A binder for this site on a GIY-YIG domain-containing protein faces a mixed chemical problem. Aromatic and aliphatic side chains, which favor burial, lie among lysines and arginines, which need water or polar partners, on a surface built from helices, strands and loops.

Target sequence: MKPTGTHNYFVYILTNKNKTVLYVGVTEDLKERLYYHQNPISEHNRIPFTTKYACYYLVYFERFEDVSQAIDREKQIKKWSRTKKESLINATNPEWRFLNDEI

The starting minibinder, 92 residues long: LEGKWVQLGDLLVKPKKIGEREYEVQIKDLISGDEYKLNIAYKIDENGEPIPLMSLSPLDEKEAKKEDKEFEFPTEEEFKEIAKYFKALEEQ

Predicted complex (target, then binder):
């Protein structure tokens, strides 16, 4: 059940199969966003980061009701070193399981 | 400490060491004209070869506000060259 007037915003981290590349994003609809990462609408000239490196696998996400908090959190995480991003993932998902089918 | 611009293929790369085997790297792509920043770490595989570990990083607060920014990011081979360069710096 979702409360009336409550919105879902997700800050999430994707990785590639070999877990060497990380991408941090924010969205209102995590399942839809993962679909578009895997199926980008090419407007012709540029390949998105997640397509270029096959970053299709979800390893972390956080839910927010407040869009400003989600955006601020995404910006915070994006600025972190790779090591600190890994620490965040390890805290809840130490095996780096791909969570795509669990959302 | 702040690094100097080094040309690796079609990229100008300016690394800033932020930890053991970890760099914040400002990149200027000479072909596309794009400028962006990556956090690049590396690990050493069983054959002694560096494996790059990376994530996208904003250049400044204005870049941090952009959603789904798309650049002409480095190729896999360019990442390997950058990681080899960093490994050589660490071994100096």
């Amino acid at each position: 059940m979702k409360p009336t007037g409550t919105h879902n915003y997700f800050v999430y981290i994707l990785t590639n199969k070999n877990k060497t590349v990380l991408y941090v994003g924010v969205t209102e609809d995590l399942k839809e966003r993962l679909y578009y990462h895997q199926n980008p609408i090419s407007e012709h000239n540029r390949i998105p980061f997640t397509t270029k490196y096959a970053c299709y696998y979800l390893v972390y996400f956080e839910r927010f009701e407040d869009v400003s908090q989600a955006i601020d959190r995404e910006k915070q995480i994006k600025k972190w070193s790779r090591t600190k991003k890994e620490s965040l993932i390890n805290a809840t998902n130490p095996e780096w399981r791909f969570l795509n089918d669990e959302i | 400490l702040e690094g100097k611009w080094v040309q690796l293929g079609d990229l100008l790369v300016k690394p800033k060491k932020i930890g053991e085997r970890e760099y914040e790297v400002q990149i200027k792509d000479l072909i596309s004209g794009d400028e962006y920043k990556l956090n690049i770490a590396y690990k050493i595989d069983e054959n002694g070869e560096p494996i790059p570990l990376m994530s996208l990083s904003p250049l400044d607060e204005k870049e941090a506000k952009k959603e789904d920014k798309e650049f002409e990011f480095p190729t896999e081979e360019e990442f390997k060259e950058i990681a080899k360069y960093f490994k050589a710096l660490e071994e100096q």

All structures and outcomes here are computed predictions, with no experimental test behind them. The starting sequence, which has no reliable placement on the target, is the first working design, and each variant is compared with the working design of the moment.

## Position 70

What does E70K, a charge reversal in a binder loop, do to the starting design?

Predicted affinity is lower, and Glu70 stays. Neither version docks convincingly, so contacts cannot explain the result, though extra positive charge may be unwelcome at such a basic site.

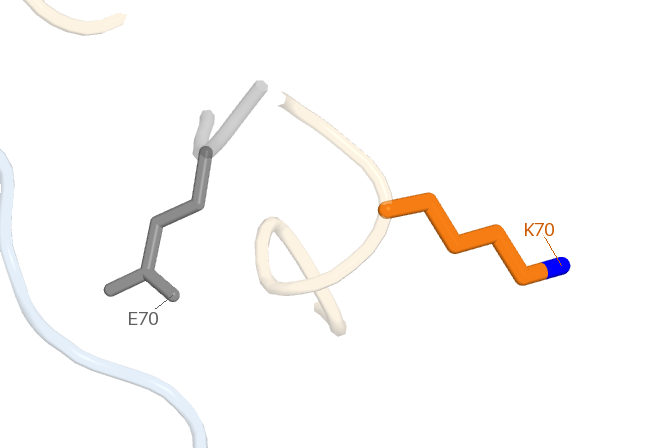
E70K, with the old binder laid onto the new pose, the old side chain gray and the new one orange; target residues, blue in close-ups, are too distant to be drawn. Each close-up shows one of several predicted models, with close polar atoms joined by dashes; a bond that most other predictions lack is treated as absent in the text.

## Position 73

How does F73W, a larger aromatic in the same loop, fare?

Predicted affinity is far higher, and Trp73 enters the working design. With Phe73 the binder has no settled position. Trp73 now lies against the target's Ile47, Pro48, Phe49, Lys52 and Tyr53 and hydrogen-bonds to the Ile47 backbone. An indole offers both a broad nonpolar face and an NH donor, a combination that probably anchors the loop.

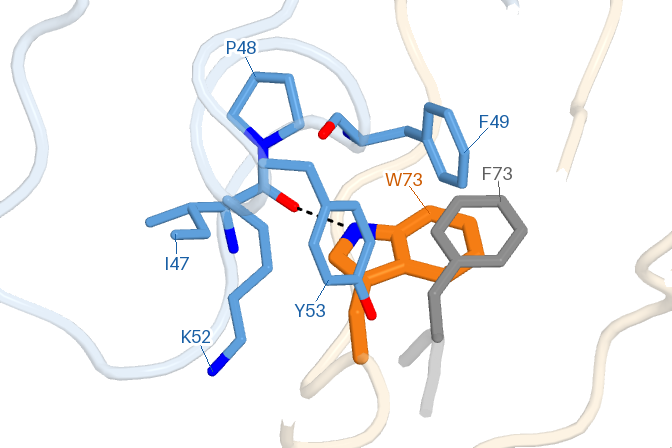
F73W with target Ile47, Pro48, Phe49, Lys52 and Tyr53.

## Two phenylalanines

What comes of F71Y + F79L, in the binder's loop and helix respectively?

The variant scores above the working design, and both substitutions are kept. Binder Tyr71 retains the backbone hydrogen bond with target Ile47, and binder Leu79 touches target Tyr53 as Phe79 did. The new packing is elsewhere, between binder Met54 and target Phe49 and Tyr53. The interface may settle more snugly, but neither substitution can be credited alone.

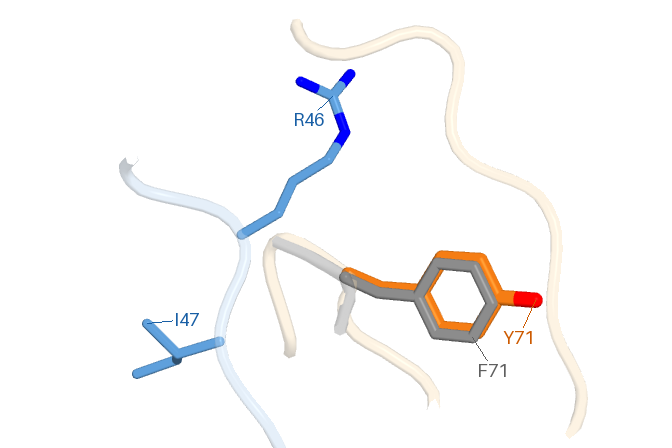
F71Y beside target Arg46 and Ile47.

## Lysine at 73

How does the design respond when W73K puts a flexible, charged side chain in the loop?

It becomes a far poorer predicted binder, so Trp73 stays. The indole's packing and its hydrogen bond to target Ile47 give way to no dependable complex. Lysine presumably covers this patch badly, and it brings positive charge near target Lys52.

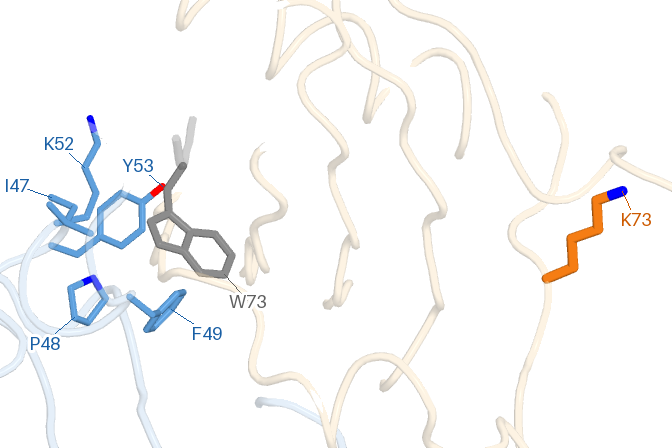
W73K laid onto the earlier pose, with target Ile47, Pro48, Phe49, Lys52 and Tyr53.

## A strand proline

What is the effect of P52L, in a binder strand?

Predicted affinity is about the same, and Pro52 remains. Either side chain only grazes target Thr20, which may explain the indifference. Elsewhere, binder Asn39, Glu61 and Ala64 gain contacts with target Trp80, Lys79 and Lys75 respectively, while binder Ser32 loses its hydrogen bond to target Arg46, with no net benefit.

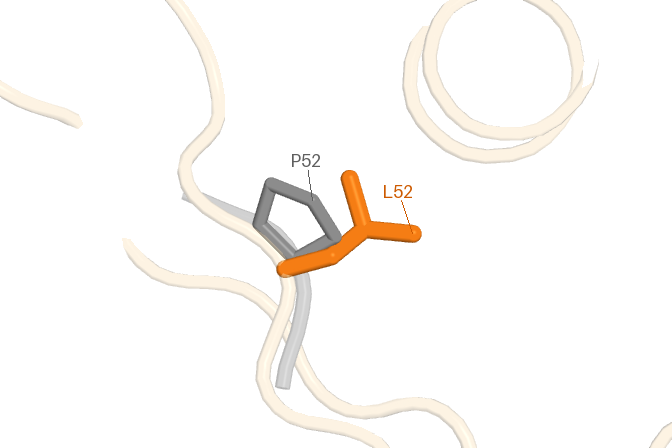
P52L, with no target residue near enough to be drawn.

## A loop and a strand

Where does S32V + L53E + M54Y + L56G leave the design?

It scores far below the working design and is dropped. Beforehand, the binder's strand residues Leu53, Met54 and Leu56 together cover target Thr20, Val21, Tyr23, Phe49, Tyr53 and Arg82, while the backbone of its loop residue Ser32 bonds to target Arg46. Afterward, no clear binding mode emerges. Disrupting the strand's nonpolar surface is a plausible cause, although the substitutions cannot be separated.

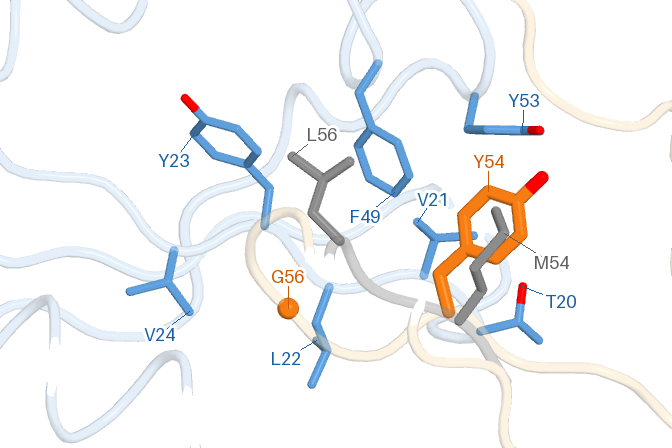
M54Y and L56G laid onto the earlier pose, near target Thr20 through Val24, Phe49 and Tyr53.

## Methionine at 73

What happens with W73M, which keeps this loop position nonpolar?

Predicted affinity is far lower, and tryptophan is retained. Without the indole against the target's Ile47 to Phe49 stretch, Lys52 and Tyr53, the binder's placement becomes uncertain. Hydrophobicity alone seems insufficient, since methionine has neither a flat ring nor a side-chain donor.

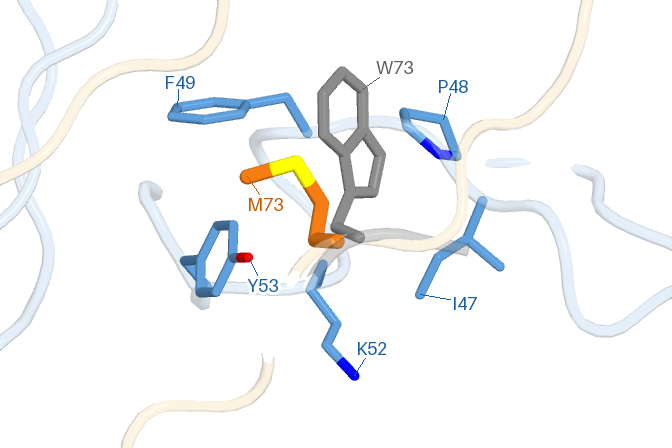
W73M laid onto the earlier pose, among target Ile47, Pro48, Phe49, Lys52 and Tyr53.

## Positions 21, 53, 69 and 73

How does R21G + L53N + K69E + W73L compare?

This is a far poorer predicted binder, and nothing carries forward. In the working design, binder Arg21 has no lasting target contact and Lys69 only brushes the surface, whereas Leu53 and Trp73 are packed into the interface. The variant cannot be placed reliably. Losing the latter two side chains is the likeliest reason, though neither is isolated here.

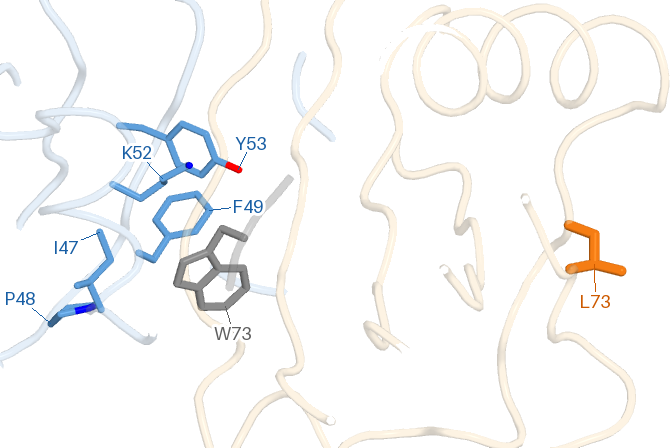
W73L laid onto the earlier pose, facing target Ile47, Pro48, Phe49, Lys52 and Tyr53.

## Glycine at 53

What follows when L53G removes a side chain from the binder's strand?

The variant scores far below the working design, which keeps Leu53. Leucine rests on target Thr20 and Arg82, whereas glycine hardly reaches them, and the binder shifts position. Even these polar residues offer carbon surfaces for packing, which leucine probably exploits. Glycine may also loosen the strand.

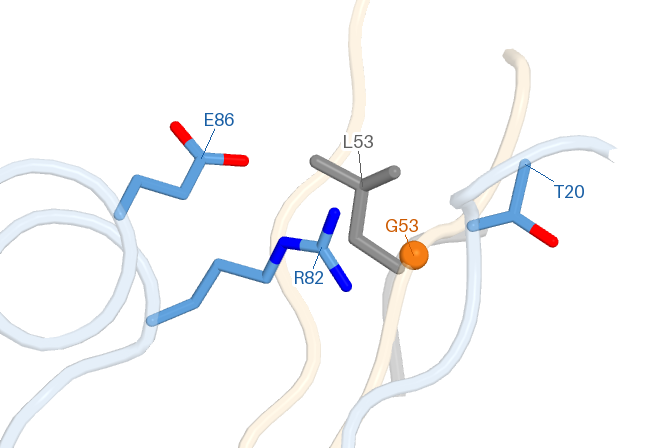
L53G with target Thr20, Arg82 and Glu86.

## Loop neighbors

What do the adjacent substitutions E72N + W73M produce?

Predicted affinity is far lower, so both are discarded. Binder Asn72 gives up the packing of Glu72 on target Asn45 and Arg46. Binder Met73 still reaches target Phe49, Lys52 and Tyr53, and its backbone bonds to Lys52, but it loses Ile47 and Pro48. Among other losses, binder Asp68 stops bonding to target Tyr23. Covering only part of the tryptophan's patch appears inadequate.

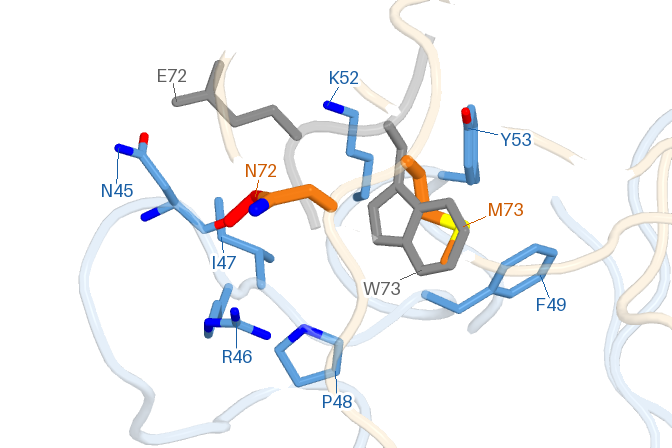
W73M and E72N with target Asn45 through Phe49, Lys52 and Tyr53.

## Two aspartates

How does E70D + P74D, in the same binder loop, turn out?

It gives a far poorer predicted binder and is set aside. Binder Glu70 normally lies along target Arg46, Ile47 and Pro48, and the backbone of binder Pro74 bonds to target Tyr53. With the aspartates, no trustworthy arrangement is found. Shorter reach or lost proline rigidity could be responsible, and added negative charge evidently guarantees nothing on this basic surface.

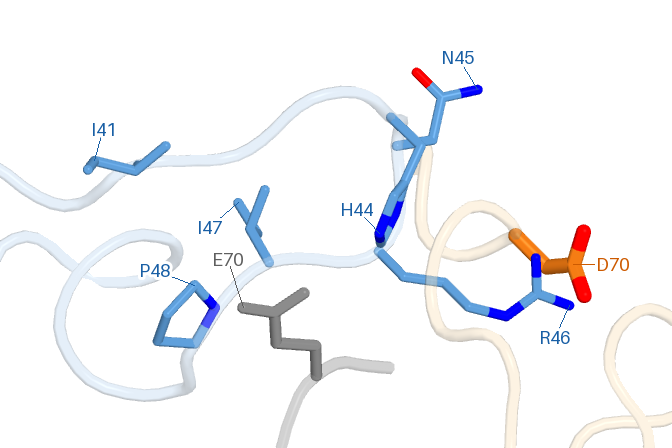
E70D laid onto the earlier pose, near target Ile41 and His44 through Pro48.

## Phenylalanine at 54

What does M54F, an aromatic ring on the binder's strand, do?

Predicted affinity is higher, and Phe54 joins the working design. Like methionine, it pairs its backbone with target Thr20 and Leu22 and sets its side chain against Val21, Phe49 and Tyr53. Binder Ala41 also gains contact with target Arg82. With the partners of position 54 unchanged, the rigid ring may simply fill this aromatic niche more fully.

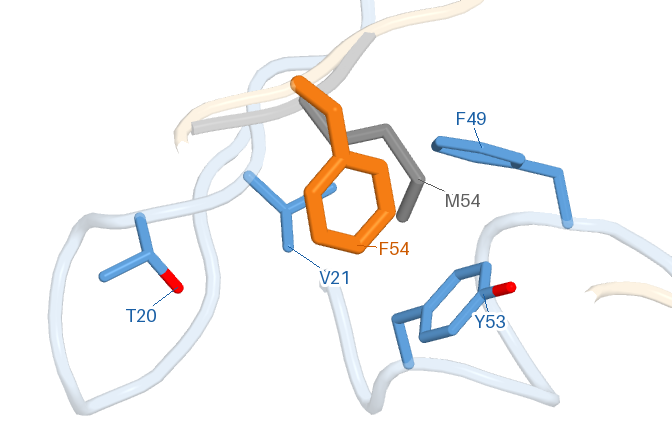
M54F with target Thr20, Val21, Phe49 and Tyr53.

## Two arginines

What results from E22R + F54R, on separate binder strands?

The pair scores far below the working design and is not kept. Binder Glu22 had contacted target Ser81 and Arg82, and binder Phe54 had occupied the niche by target Val21, but now the docking is unresolved. Burying a charge in that niche would be costly, and repulsion from target Arg82 may contribute.

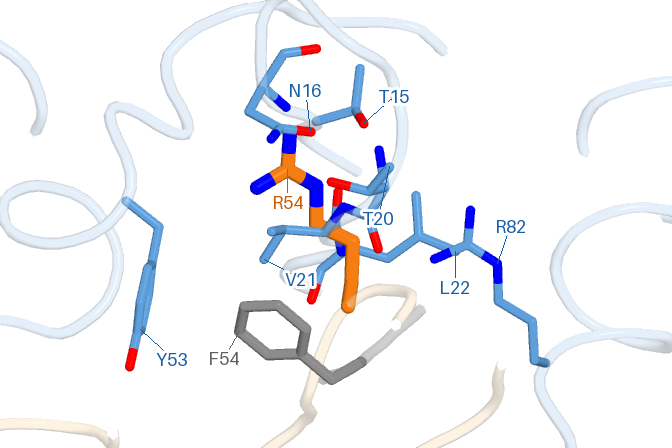
F54R laid onto the earlier pose, with target residues including Thr20, Val21, Leu22 and Tyr53.

## Strand, loop and helix

How does the scattered set E22S + K65L + K66E + F86L perform?

It makes a better predicted binder, and all four substitutions carry forward. In the binder's loop, Leu65 meets target Val26, where Lys65 had no stable partner. Binder Ser22 keeps only a faint touch on target Ser81 and Arg82, and positions 66 and 86 make no steady contact before or after. Binder Ile18 gains packing on target Ser81 and binder Asn39 bonds to the target's Trp80 backbone, while binder Leu56 leaves target Tyr23. The new nonpolar contact or the reduced positive charge may help, but neither is tested alone.

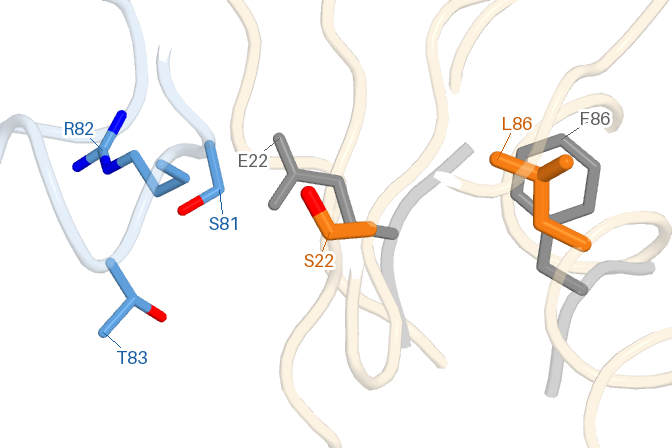
E22S and F86L, with target Ser81, Arg82 and Thr83.

## Positions 41, 54, 58 and 65

What is the outcome of A41I + F54W + P58G + L65Q?

Predicted affinity is far lower, leaving the working design unchanged. Binder Ala41, Pro58 and Leu65 had touched target Arg82, Lys78 and Val26 respectively, with Phe54 in its niche. The variant has no credible bound position. Larger side chains at 41 and 54 might crowd the interface, and glycine might slacken the loop, but the cause is unresolved.

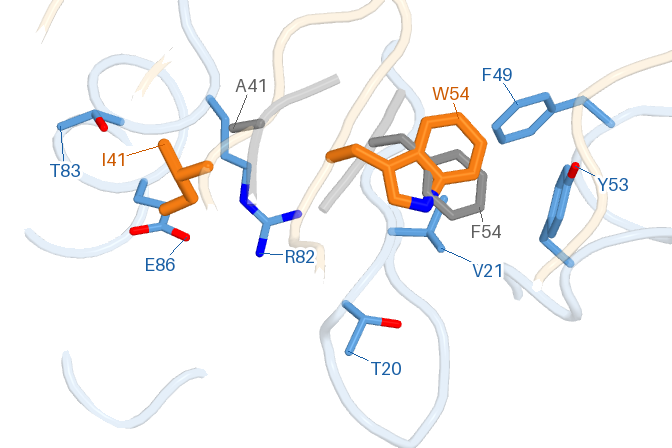
F54W and A41I, with target residues including Val21, Phe49, Tyr53 and Arg82.

## Four nonpolar replacements

Where does I18L + L56I + K69M + E70A stand?

It scores about level with the working design and is not adopted. Binder Leu18 still meets target Ser81, and binder Ile56 adds target Tyr23 to its Phe49 contact. Binder Ala70 keeps the packing on target Arg46, Ile47 and Pro48, suggesting that this contact needs no carboxylate. Binder Met69 gains a backbone bond with target Phe49, but binder Tyr71 loses its bond with target Ile47, and binder Asp68 trades its polar links to target Tyr23 and Arg33 for other contacts. Gains and losses seem to cancel.

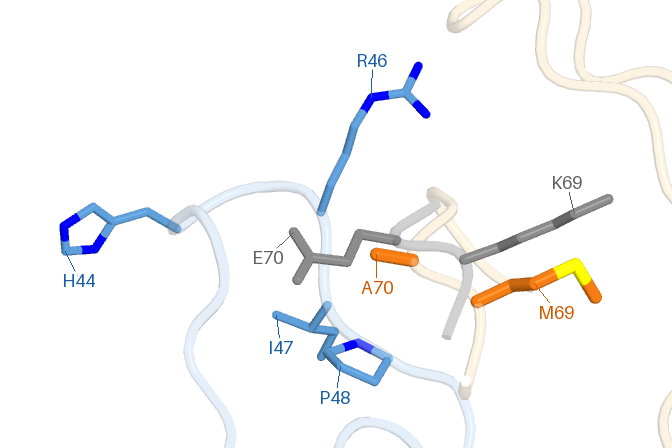
E70A and K69M beside target His44, Arg46, Ile47 and Pro48.

## Alanine at 56

What does L56A, a smaller side chain on the binder's strand, bring?

Predicted affinity is lower, so Leu56 stays. Alanine still touches target Phe49, though it presumably buries less of the ring. The binder's loop also readjusts: Tyr71 and Trp73 lose their hydrogen bonds to target Ile47, while Glu70 bonds to target His44 and Glu72 forms a salt bridge with target Arg46. These new links apparently do not compensate.

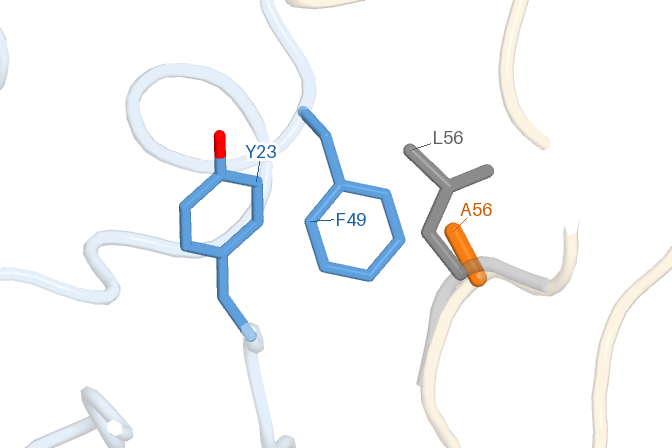
L56A with target Tyr23 and Phe49.

## Tyrosine at 39

How does N39Y, on another binder strand, affect the design?

The variant scores below the working design, and Asn39 is retained. Asparagine hydrogen-bonds to the backbone of target Trp80, whereas tyrosine leans on target Lys79 instead. A compact polar group seems better suited to this exposed backbone than a bulky ring.

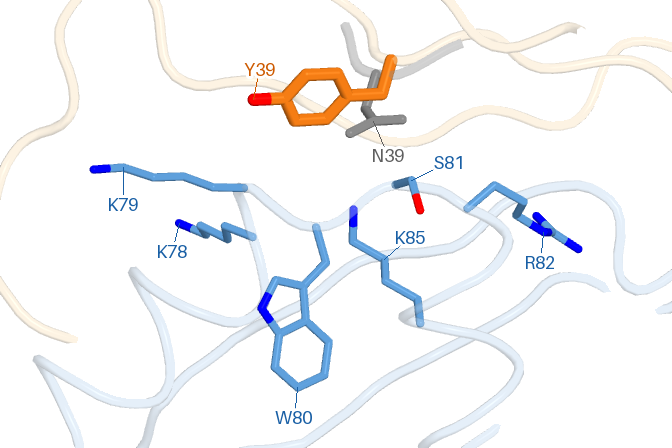
N39Y near target Lys78 through Arg82 and Lys85.

## Two methionines

What happens when Y71M + W73M replaces two aromatics in the binder's loop?

The result is a far poorer predicted binder, and neither substitution is kept. Binder Met71 loses the backbone bond with target Ile47 and only skims that residue and Arg46. Binder Met73 holds target Phe49, Lys52 and Tyr53 but misses Ile47 and Pro48, and binder Asp68 and Glu72 also lose contacts. Since W73M is very damaging alone, the share due to Y71M is unknown.

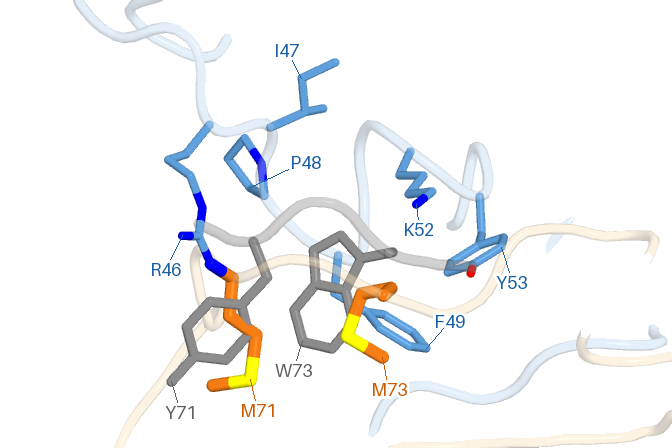
W73M and Y71M with target Arg46 through Phe49, Lys52 and Tyr53.

## What the target wants

The best design overall carries E22S + M54F + K65L + K66E + F71Y + F73W + F79L + F86L. It scores far above the start and has a confidently predicted interface.

Its sequence: LEGKWVQLGDLLVKPKKIGERSYEVQIKDLISGDEYKLNIAYKIDENGEPIPLFSLSPLDEKEALEEDKEYEWPTEEELKEIAKYLKALEEQ

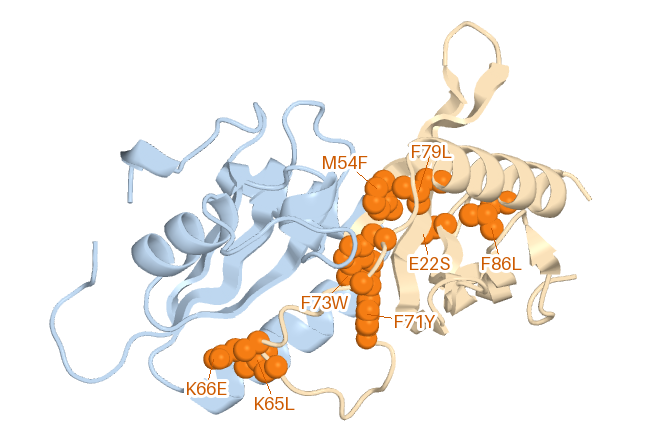
The whole final complex, with the target pale blue, the binder pale orange and the side chains that differ from the start as orange spheres.

Above all, the predictions favor tryptophan at binder position 73, covering target Ile47, Pro48, Phe49, Lys52 and Tyr53 while bonding to the Ile47 backbone. They also favor a binder strand paired with the backbone of target Thr20 and Leu22 and bearing substantial nonpolar side chains: leucine at 53 against target Thr20 and Arg82, phenylalanine at 54 against target Val21, Phe49 and Tyr53, and leucine, or perhaps isoleucine, at 56 against target Phe49.

Around this core, asparagine is preferred to tyrosine at binder position 39. Binder Leu65 meets target Val26, and binder Asp34 and Asp68 form salt bridges with target Arg46 and Arg33, although their individual value is untested. The predictions argue against replacing the binder's Trp73 with an aliphatic or charged residue and against trimming its Leu53 or Leu56. Less certainly, because the evidence comes from combined substitutions, they disfavor charge at binder positions 53 and 54, rings larger than phenylalanine at 54, and loss of the loop prolines at 58 and 74.